# Substitutions in an antibody Fv against a ferredoxin oxidoreductase subunit

A helical methionine, surrounded in sequence by cysteines and glutamates, marks this site on indolepyruvate ferredoxin oxidoreductase subunit alpha from Ahrensia kielensis. All structures and binding changes here are computed, and none has been measured.

Target: MALVIISPCLDIKDGICTTSCPVDCIYEGERMFYIHPTECIECGMCETICPVDAIRYDDEVPQGEEEFAALNDTVFRGVDGSLNEPGGWKKGQKPLSDPQKLKSLTEK

Starting Fv: VH: EVQLQQSGPELVKPGASVKMSCKASGYTFTSSTMHWVKQKPGQGLEWIGYIVTLNGYTKYNEKFKGKATLTSDKSSSTAYMELSSLTSEDSAVYYCARGGRFGYWGQGTLVTVSA VL: DIVMTQSPATLSVTPGDRVSLSCRASQSVRSFVHWYRQKSHESPRLLIKYANMLESGIPSRFSGSGSGSDFTLSINSVEPEDVGVYYCQNGYPNSFTFGSGTKLEIK

Here is the predicted structure of the unmutated complex.
Amino acid sequence: MALVIISPCLDIKDGICTTSCPVDCIYEGERMFYIHPTECIECGMCETICPVDAIRYDDEVPQGEEEFAALNDTVFRGVDGSLNEPGGWKKGQKPLSDPQKLKSLTEK
Amino acid sequence: EVQLQQSGPELVKPGASVKMSCKASGYTFTSSTMHWVKQKPGQGLEWIGYIVTLNGYTKYNEKFKGKATLTSDKSSSTAYMELSSLTSEDSAVYYCARGGRFGYWGQGTLVTVSA
Amino acid sequence: DIVMTQSPATLSVTPGDRVSLSCRASQSVRSFVHWYRQKSHESPRLLIKYANMLESGIPSRFSGSGSGSDFTLSINSVEPEDVGVYYCQNGYPNSFTFGSGTKLEIK
Repeated sequence: MALVIISPCLDIKDGICTTSCPVDCIYEGERMFYIHPTECIECGMCETICPVDAIRYDDEVPQGEEEFAALNDTVFRGVDGSLNEPGGWKKGQKPLSDPQKLKSLTEK
Repeated sequence: EVQLQQSGPELVKPGASVKMSCKASGYTFTSSTMHWVKQKPGQGLEWIGYIVTLNGYTKYNEKFKGKATLTSDKSSSTAYMELSSLTSEDSAVYYCARGGRFGYWGQGTLVTVSA
Repeated sequence: DIVMTQSPATLSVTPGDRVSLSCRASQSVRSFVHWYRQKSHESPRLLIKYANMLESGIPSRFSGSGSGSDFTLSINSVEPEDVGVYYCQNGYPNSFTFGSGTKLEIK
């Protein structure tokens, strides 16, 4: 169980959530932030500070947001399906490449 | 089968300190937070603070800074709370609870401060 | 600090009654209100999260509503096992403040 960032973060990327994470498991991507699915400890500190309500527990994702929630896992997967564990986000590191699925979700 | 087993009741004198424990089982101890909550007899619940058991980070309710100290031991999967400079206002049941949604609670530790 | 005010302090009911418990925040907490029941000599148990989401394993006779500053826990047909003290809790912003509680008793 982890928290996930969903569509209200898209192209907003406020980033205040990263200041609240005691394990630095929230990573900057190109168009949104992502929460690492196994580094997250479910403390919930990031949830209430998000100004656009883009953070949910993964078992409480609103209807229609399931595919966005899944991107929080996909972004950390290699081509072989293995889950990368970078060991914590550092401000200023190169943004993660957004999953190709993100383009599909945002196209008309 | 998540279980939080707390240490037994304590009878202590004013001005002393007490340290109580919360032993966790049924999950990976370092994958969550441990919270502590005070309940005076016949009264409501008051949040004390939490510890991130992975790295030892703590956050306290301002009211309990200087009163409570939270620690943990990964090797024994045990969280601890120490209360210092005890007064009669510290007589209460103290609960440990796992996670930010308080989904799992220990059975409580009764602390009685008596002259 | 945000104060959570619960009413009534005590509610005496007959099994089968529909009851409503009130929780009011001193300022808006959006929907970050959670509800717990504490039976005698037991630790609290989570019932409702985010004002209206039923926790897994909790009977469907429990429900929650409200947003902003006014919140309600409802039991549509009270059973004898529902006796206990009910607490609301504010989680906004990153808060863990409990209300004073409502004691539910059976006549």

HC and LC mark the binder's heavy and light chains, each numbered sequentially. Residues without a prefix belong to the target. The baseline is the best design so far.

## Variant 1: HC S31N

HC S31, in CDR-H1, grazes C40 and I41. The variant ranks better and becomes the baseline. The asparagine only brushes I41, and LC K49 stops packing against E60, so the contacts do not explain the gain.

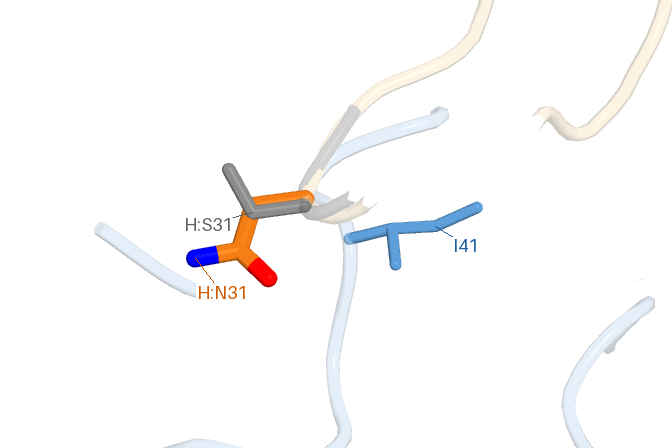
HC S31N beside I41, with the old side chain gray, the new one orange and target residues blue. Here and below, any dashes link polar atoms that lie close in one sampled model; the text follows the consensus of the predictions, so the two can differ.

## Variant 2: LC F32K

LC F32, in CDR-L1, rests against helical E47 and T48. Lysine comes out behind in the prediction and is dropped. No reliable pose emerges, leaving the cause open.

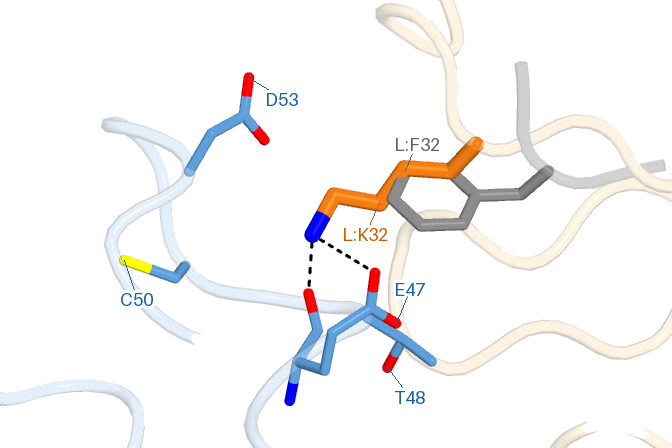
LC F32K with E47, T48, C50 and D53.

## Variant 3: HC Y57K, LC R30S, LC F96M

HC Y57 in CDR-H2 touches P22, LC R30 in CDR-L1 forms a salt bridge with D53, and LC F96 in CDR-L3 contacts M45. This combination ranks far worse, and the baseline stands. Its placement is uncertain, though giving up aromatic packing and a charge pair together may be costly.

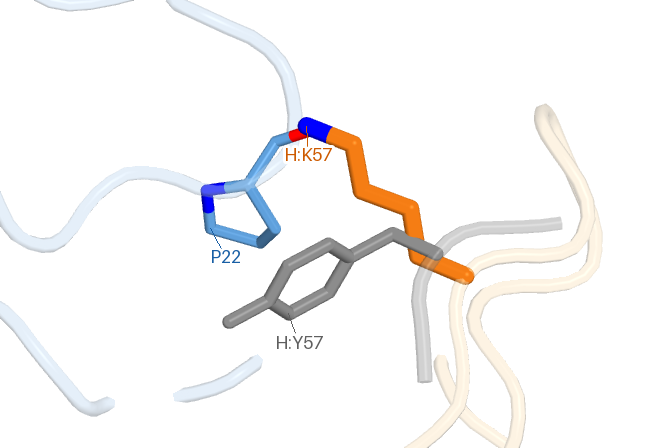
HC Y57K beside P22.

## Variant 4: HC L54Y

HC L54, in CDR-H2, just reaches V23. The modelled interaction gets much weaker, so leucine stays. Without a trustworthy pose, the ring's effect cannot be traced.

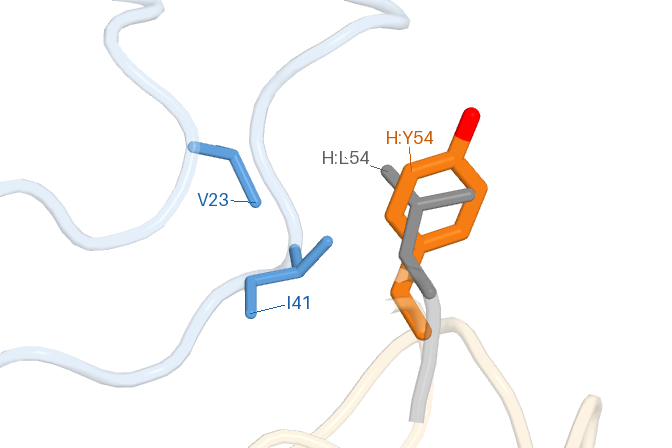
HC L54Y with V23 and I41.

## Variant 5: HC R101K, LC R30V, LC N94W

HC R101 in CDR-H3 lies against target Y57 and pairs with D59 and E60, while LC R30 pairs with D53. LC N94 in CDR-L3 hydrogen-bonds to T48 and the M45 backbone. The variant comes out far behind and is discarded. It cannot be placed reliably, but valine cannot form a salt bridge, and bulky tryptophan is unlikely to reproduce asparagine's bonds.

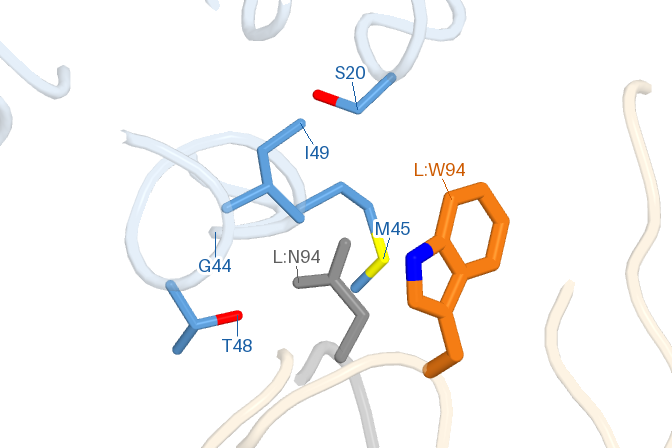
LC N94W laid onto the earlier pose, near G44, M45, T48 and I49.

## Variant 6: HC G100Q

HC G100, in CDR-H3, has only marginal contact with target E42, C43 and Y57. The modelled interaction gets much stronger, and glutamine joins the baseline.

The new side chain packs against G44 and hydrogen-bonds to its backbone. Elsewhere, HC S32 gains a backbone bond with I41 and LC R30 bonds to the T48 backbone, while HC R101 loses D59. A target glycine leaves its main chain accessible, so glutamine probably fills empty space while satisfying a polar group.

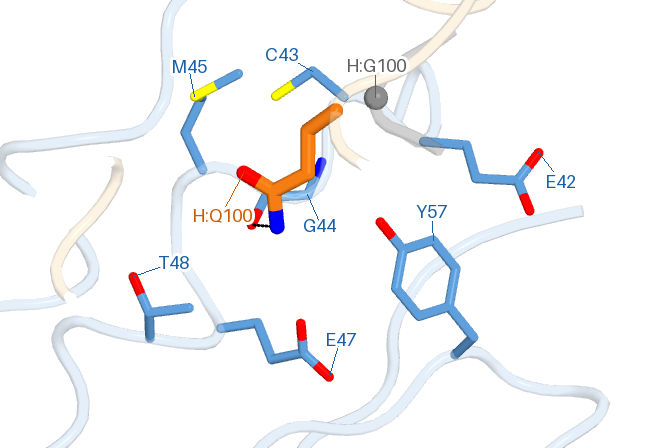
HC G100Q with target C43, G44, M45, E47 and T48.

## Variant 7: HC T33P, LC R30N, LC F32K

HC T33 in CDR-H1 contacts C43. LC R30 holds D53 and the backbones of T48 and C50, and LC F32 covers E47 and T48. The set ranks far worse and is not kept.

The pose shifts: proline meets M45, lysine pairs with D53, and asparagine only skims D53 and R56. Hydrogen bonds to the I41 and P22 backbones disappear, suggesting that the move costs more than the new contacts return.

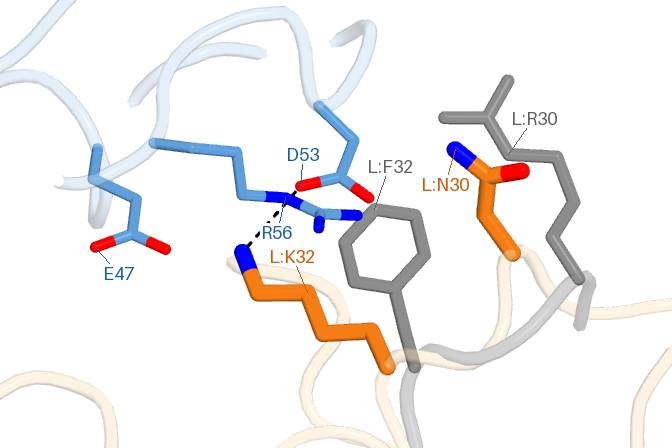
LC F32K and LC R30N near E47, D53 and R56, with the old binder laid onto the new pose.

## Variant 8: HC L54Y, LC F32K, LC P93N

HC L54 now leans on I41, LC F32 covers E47 and T48, and LC P93 in CDR-L3 grazes T48 and I49. The prediction is about level, leaving the baseline unchanged.

Tyrosine spans V23 and I41, lysine forms salt bridges with E47 and D53, and asparagine makes a backbone bond with T48. However, LC N94 lets go of M45, which may offset these gains.

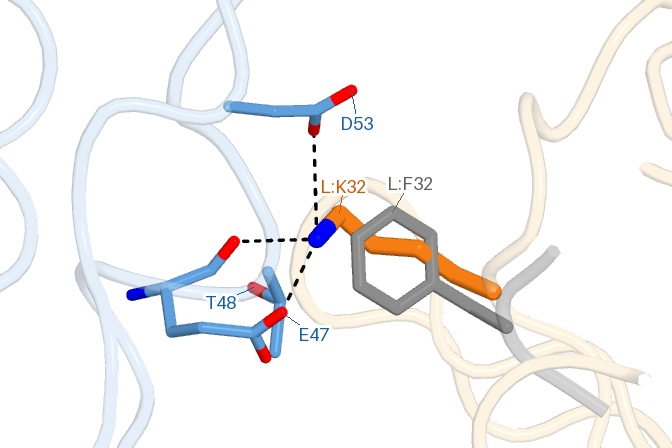
LC F32K with E47, T48 and D53.

## Variant 9: HC Y57N, LC R30N, LC G91Y

HC Y57 has no persistent contact in this baseline. LC R30 engages T48, C50 and D53, and LC G91 in CDR-L3 just reaches T48. The variant falls far behind in the prediction and is set aside.

The new tyrosine packs against T48 and HC N57 brushes P22, but LC N30 finds no lasting partner. LC Y50 in CDR-L2 switches from E47 to D53. Removing positive charge beside these acids may contribute to the loss.

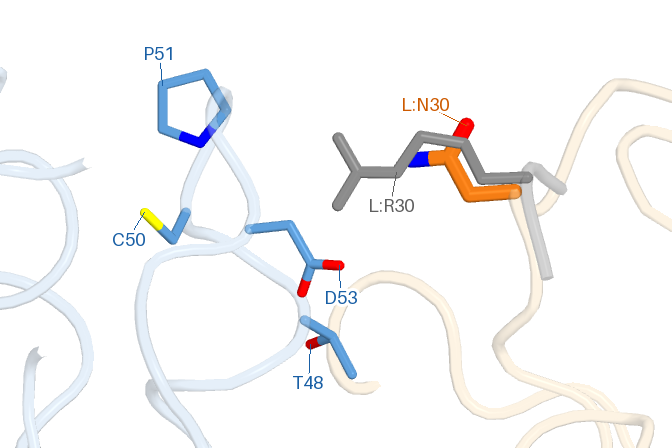
LC R30N with T48, C50, P51 and D53.

## Variant 10: HC V52Y, LC R30Y, LC Y92S

HC V52 in CDR-H2 sits against P22, LC R30 engages T48, C50 and D53, and LC Y92 in CDR-L3 contacts T48. The modelled interaction weakens sharply, so none is retained. No dependable pose is available; crowding near P22 and the missing salt bridge are possible causes.

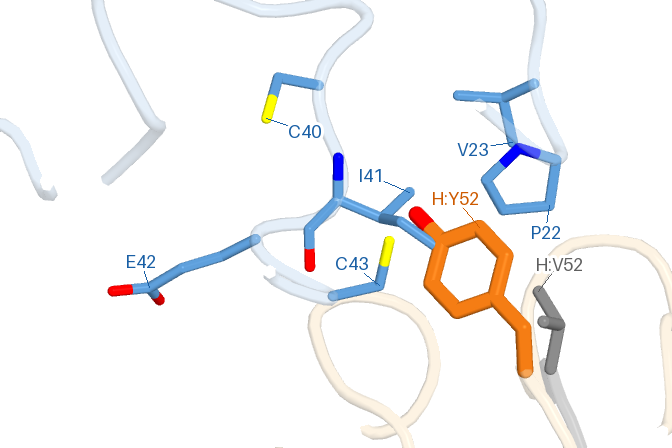
HC V52Y laid onto the earlier pose, near P22, V23, I41 and C43.

## Variant 11: HC T33P

HC T33 rests on C43. Proline ranks far worse, and threonine stays. The C43 contact survives and HC Q100 gains a bond to the M45 backbone, but LC F96 loses M45. Proline's constrained backbone and missing amide hydrogen may disturb the loop and its neighbours.

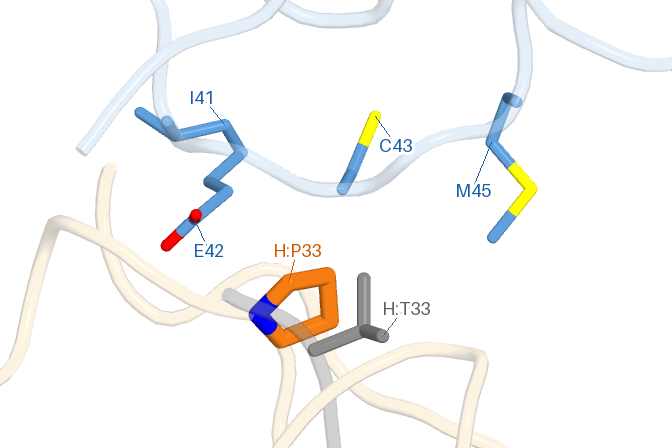
HC T33P with I41, E42, C43 and M45.

## Variant 12: HC L54Y

HC L54 contacts I41 in the baseline carrying HC Q100. Tyrosine comes out behind and is not adopted. The ring reaches V23 and I41, but HC V52 and HC N55 lose P22, and LC N94 stops packing against M45. Accommodating it seems to cost contacts elsewhere.

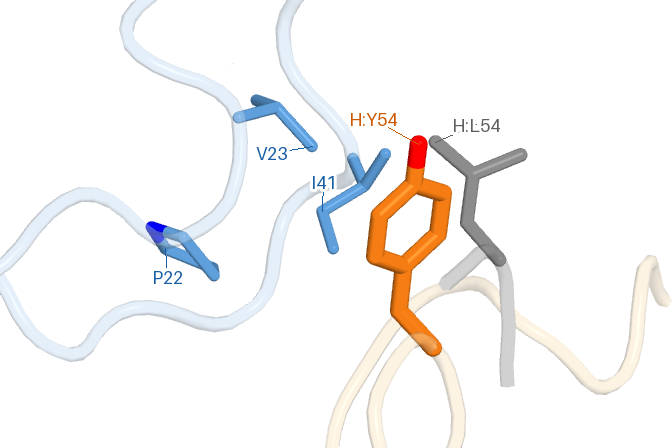
HC L54Y with P22, V23 and I41.

## Variant 13: HC L54Y, LC F32K, LC G91Y

HC L54 touches I41, LC F32 covers E47 and T48, and LC G91 grazes T48. Together the substitutions rank better, and all enter the baseline.

HC Y54 spans V23 and I41. LC K32 pairs with E47 and D53, bonds to the E47 and C50 backbones, and lies along T48. LC Y91 packs against E47 and T48 and hydrogen-bonds to E47, as LC Y50 gives up its own bond there.

The first two substitutions each rank worse alone, and variant 8 differs only in carrying LC P93N instead of LC G91Y. This suggests cooperation, perhaps with LC Y91 replacing the aromatic cover of LC F32 while lysine supplies charge.

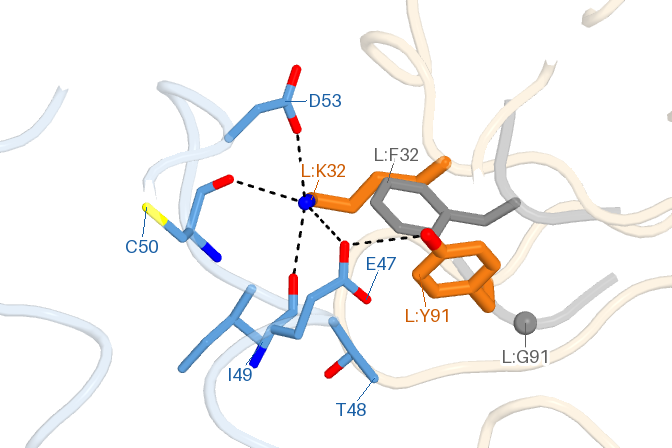
LC F32K and LC G91Y with E47, T48, C50 and D53.

## Variant 14: LC R30N

LC R30 now only skims P51 and D53. The ranking is essentially unchanged, and the baseline holds. Asparagine bonds to the P51 backbone, while HC S32 loses its bond with I41. Arginine is probably dispensable because LC K32 now pairs with D53.

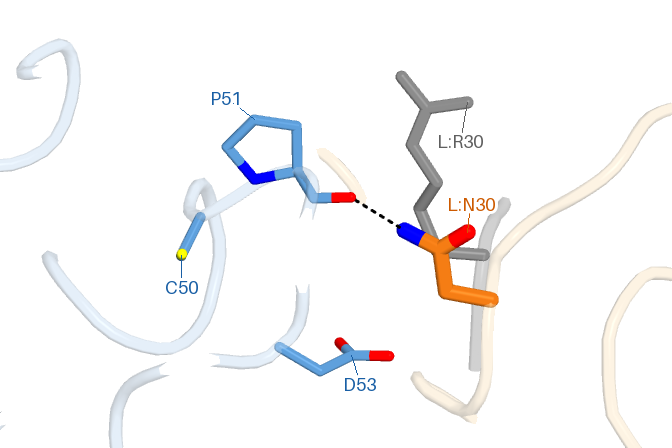
LC R30N with C50, P51 and D53.

## Variant 15: HC S32Y, HC V52P, LC K32D

HC S32 in CDR-H1 shares a backbone bond with I41, HC V52 touches P22, and LC K32 bridges E47 and D53. The variant comes out far behind and is dropped. Its pose is unresolved. Aspartate between acids would likely be repelled, although the heavy-chain changes may also hurt.

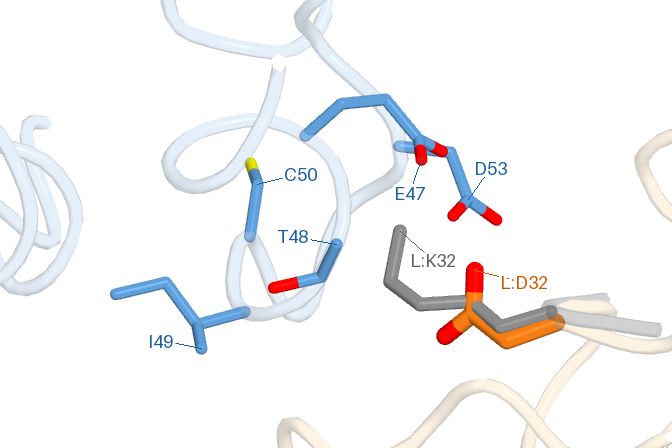
LC K32D laid onto the earlier pose, near E47, T48, C50 and D53.

## Variant 16: HC Y50V, LC S31E, LC Y92W

HC Y50 in CDR-H2 lies against M45, LC S31 in CDR-L1 brushes D53, and LC Y92 now contacts I49. The modelled interaction becomes much weaker, and the baseline remains.

Tryptophan covers I49 and P51 and bonds to the C50 backbone. Valine loses M45, however, glutamate sits close to D53, and LC K32 loses its E47 salt bridge. Repulsion and lost packing plausibly outweigh the added contacts.

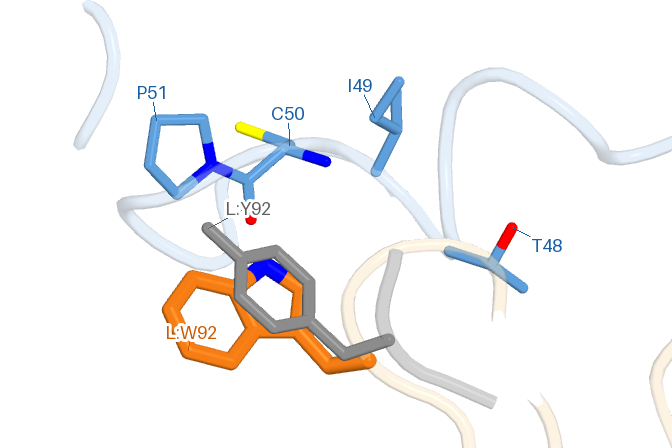
LC Y92W with T48, I49, C50 and P51.

## Variant 17: HC V52L, LC R30N, LC V33L

HC V52 contacts P22, LC R30 grazes P51 and D53, and LC V33 in CDR-L1 has no persistent target partner. This set comes out ahead in the prediction and becomes the baseline.

HC L52 keeps P22, LC N30 bonds to the P51 backbone, and LC L33 stays off the target. New hydrogen bonds join HC Q100 to T48 and the LC S31 backbone to D53, while HC Q100 loses its bond to E47 and HC S32 its bond to I41. Since LC R30N alone is neutral, one or both leucines probably matter, perhaps by adjusting how the loops sit.

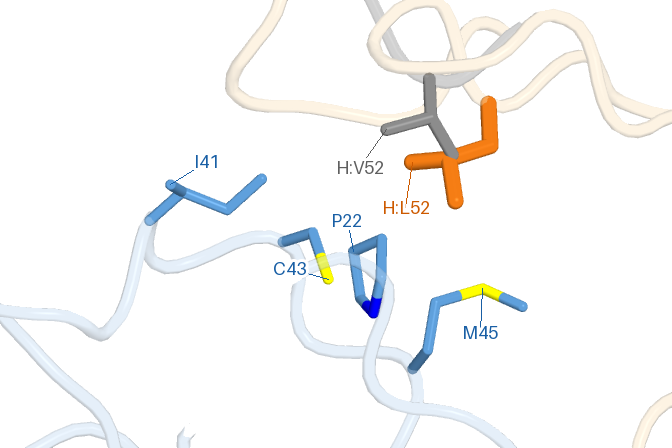
HC V52L with P22, I41, C43 and M45.

## Variant 18: HC N31V, HC L52V, LC K32F

HC N31 rests on I41, HC L52 touches P22, and LC K32 engages E47, T48, C50 and D53. The variant ranks far worse and is discarded. HC V31 meets E42, HC V52 meets M45, and phenylalanine lies against D53. Nonpolar groups beside acids, with lysine's salt bridges gone, are a likely cause, though no substitution is isolated.

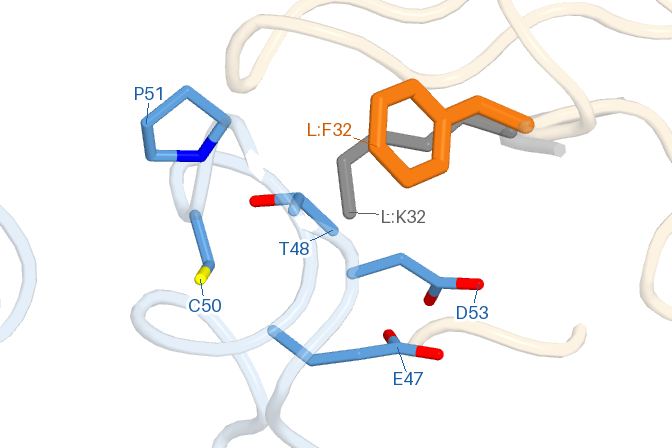
LC K32F with E47, T48, C50, P51 and D53.

## The resulting design

Variant 17 is the overall best and ranks far better than the start, with a confidently predicted interface. It carries HC S31N, HC V52L, HC L54Y, HC G100Q, LC R30N, LC F32K, LC V33L and LC G91Y.

Final Fv: VH: EVQLQQSGPELVKPGASVKMSCKASGYTFTNSTMHWVKQKPGQGLEWIGYILTYNGYTKYNEKFKGKATLTSDKSSSTAYMELSSLTSEDSAVYYCARGQRFGYWGQGTLVTVSA VL: DIVMTQSPATLSVTPGDRVSLSCRASQSVNSKLHWYRQKSHESPRLLIKYANMLESGIPSRFSGSGSGSDFTLSINSVEPEDVGVYYCQNYYPNSFTFGSGTKLEIK

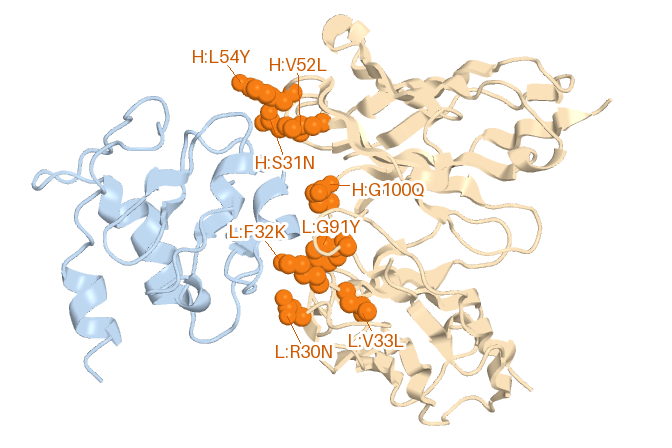
The final complex, with the target pale blue, the binder pale orange and side chains that differ from the start as orange spheres.

## What this target wants from a binder

The predictions favor glutamine at HC 100, a polar side chain long enough to reach G44 and T48 and the clearest gain from a single substitution. Asparagine at HC 31, beside I41, also ranks better than serine.

On the acidic surface they favor positive charge alongside aromatic packing. LC K32 bridges E47 and D53, but comes out ahead only in company with LC Y91 and HC Y54. With that group present, LC 30 can be a neutral hydrogen-bonding residue. HC R101 and LC K49 pair with E60, although neither is tested alone.

The nonpolar patches take hydrophobic partners in the model: HC Y50 on M45, HC L52 on P22, HC Y54 across P22, V23 and I41, and LC Y92 on P51.

The predictions disfavor proline at HC 33, and either HC L54Y or LC F32K introduced alone. On the less direct evidence of combined substitutions, they also disfavor acids at LC 31 or LC 32, a small residue at HC 50, and leaving D53 without a positive partner.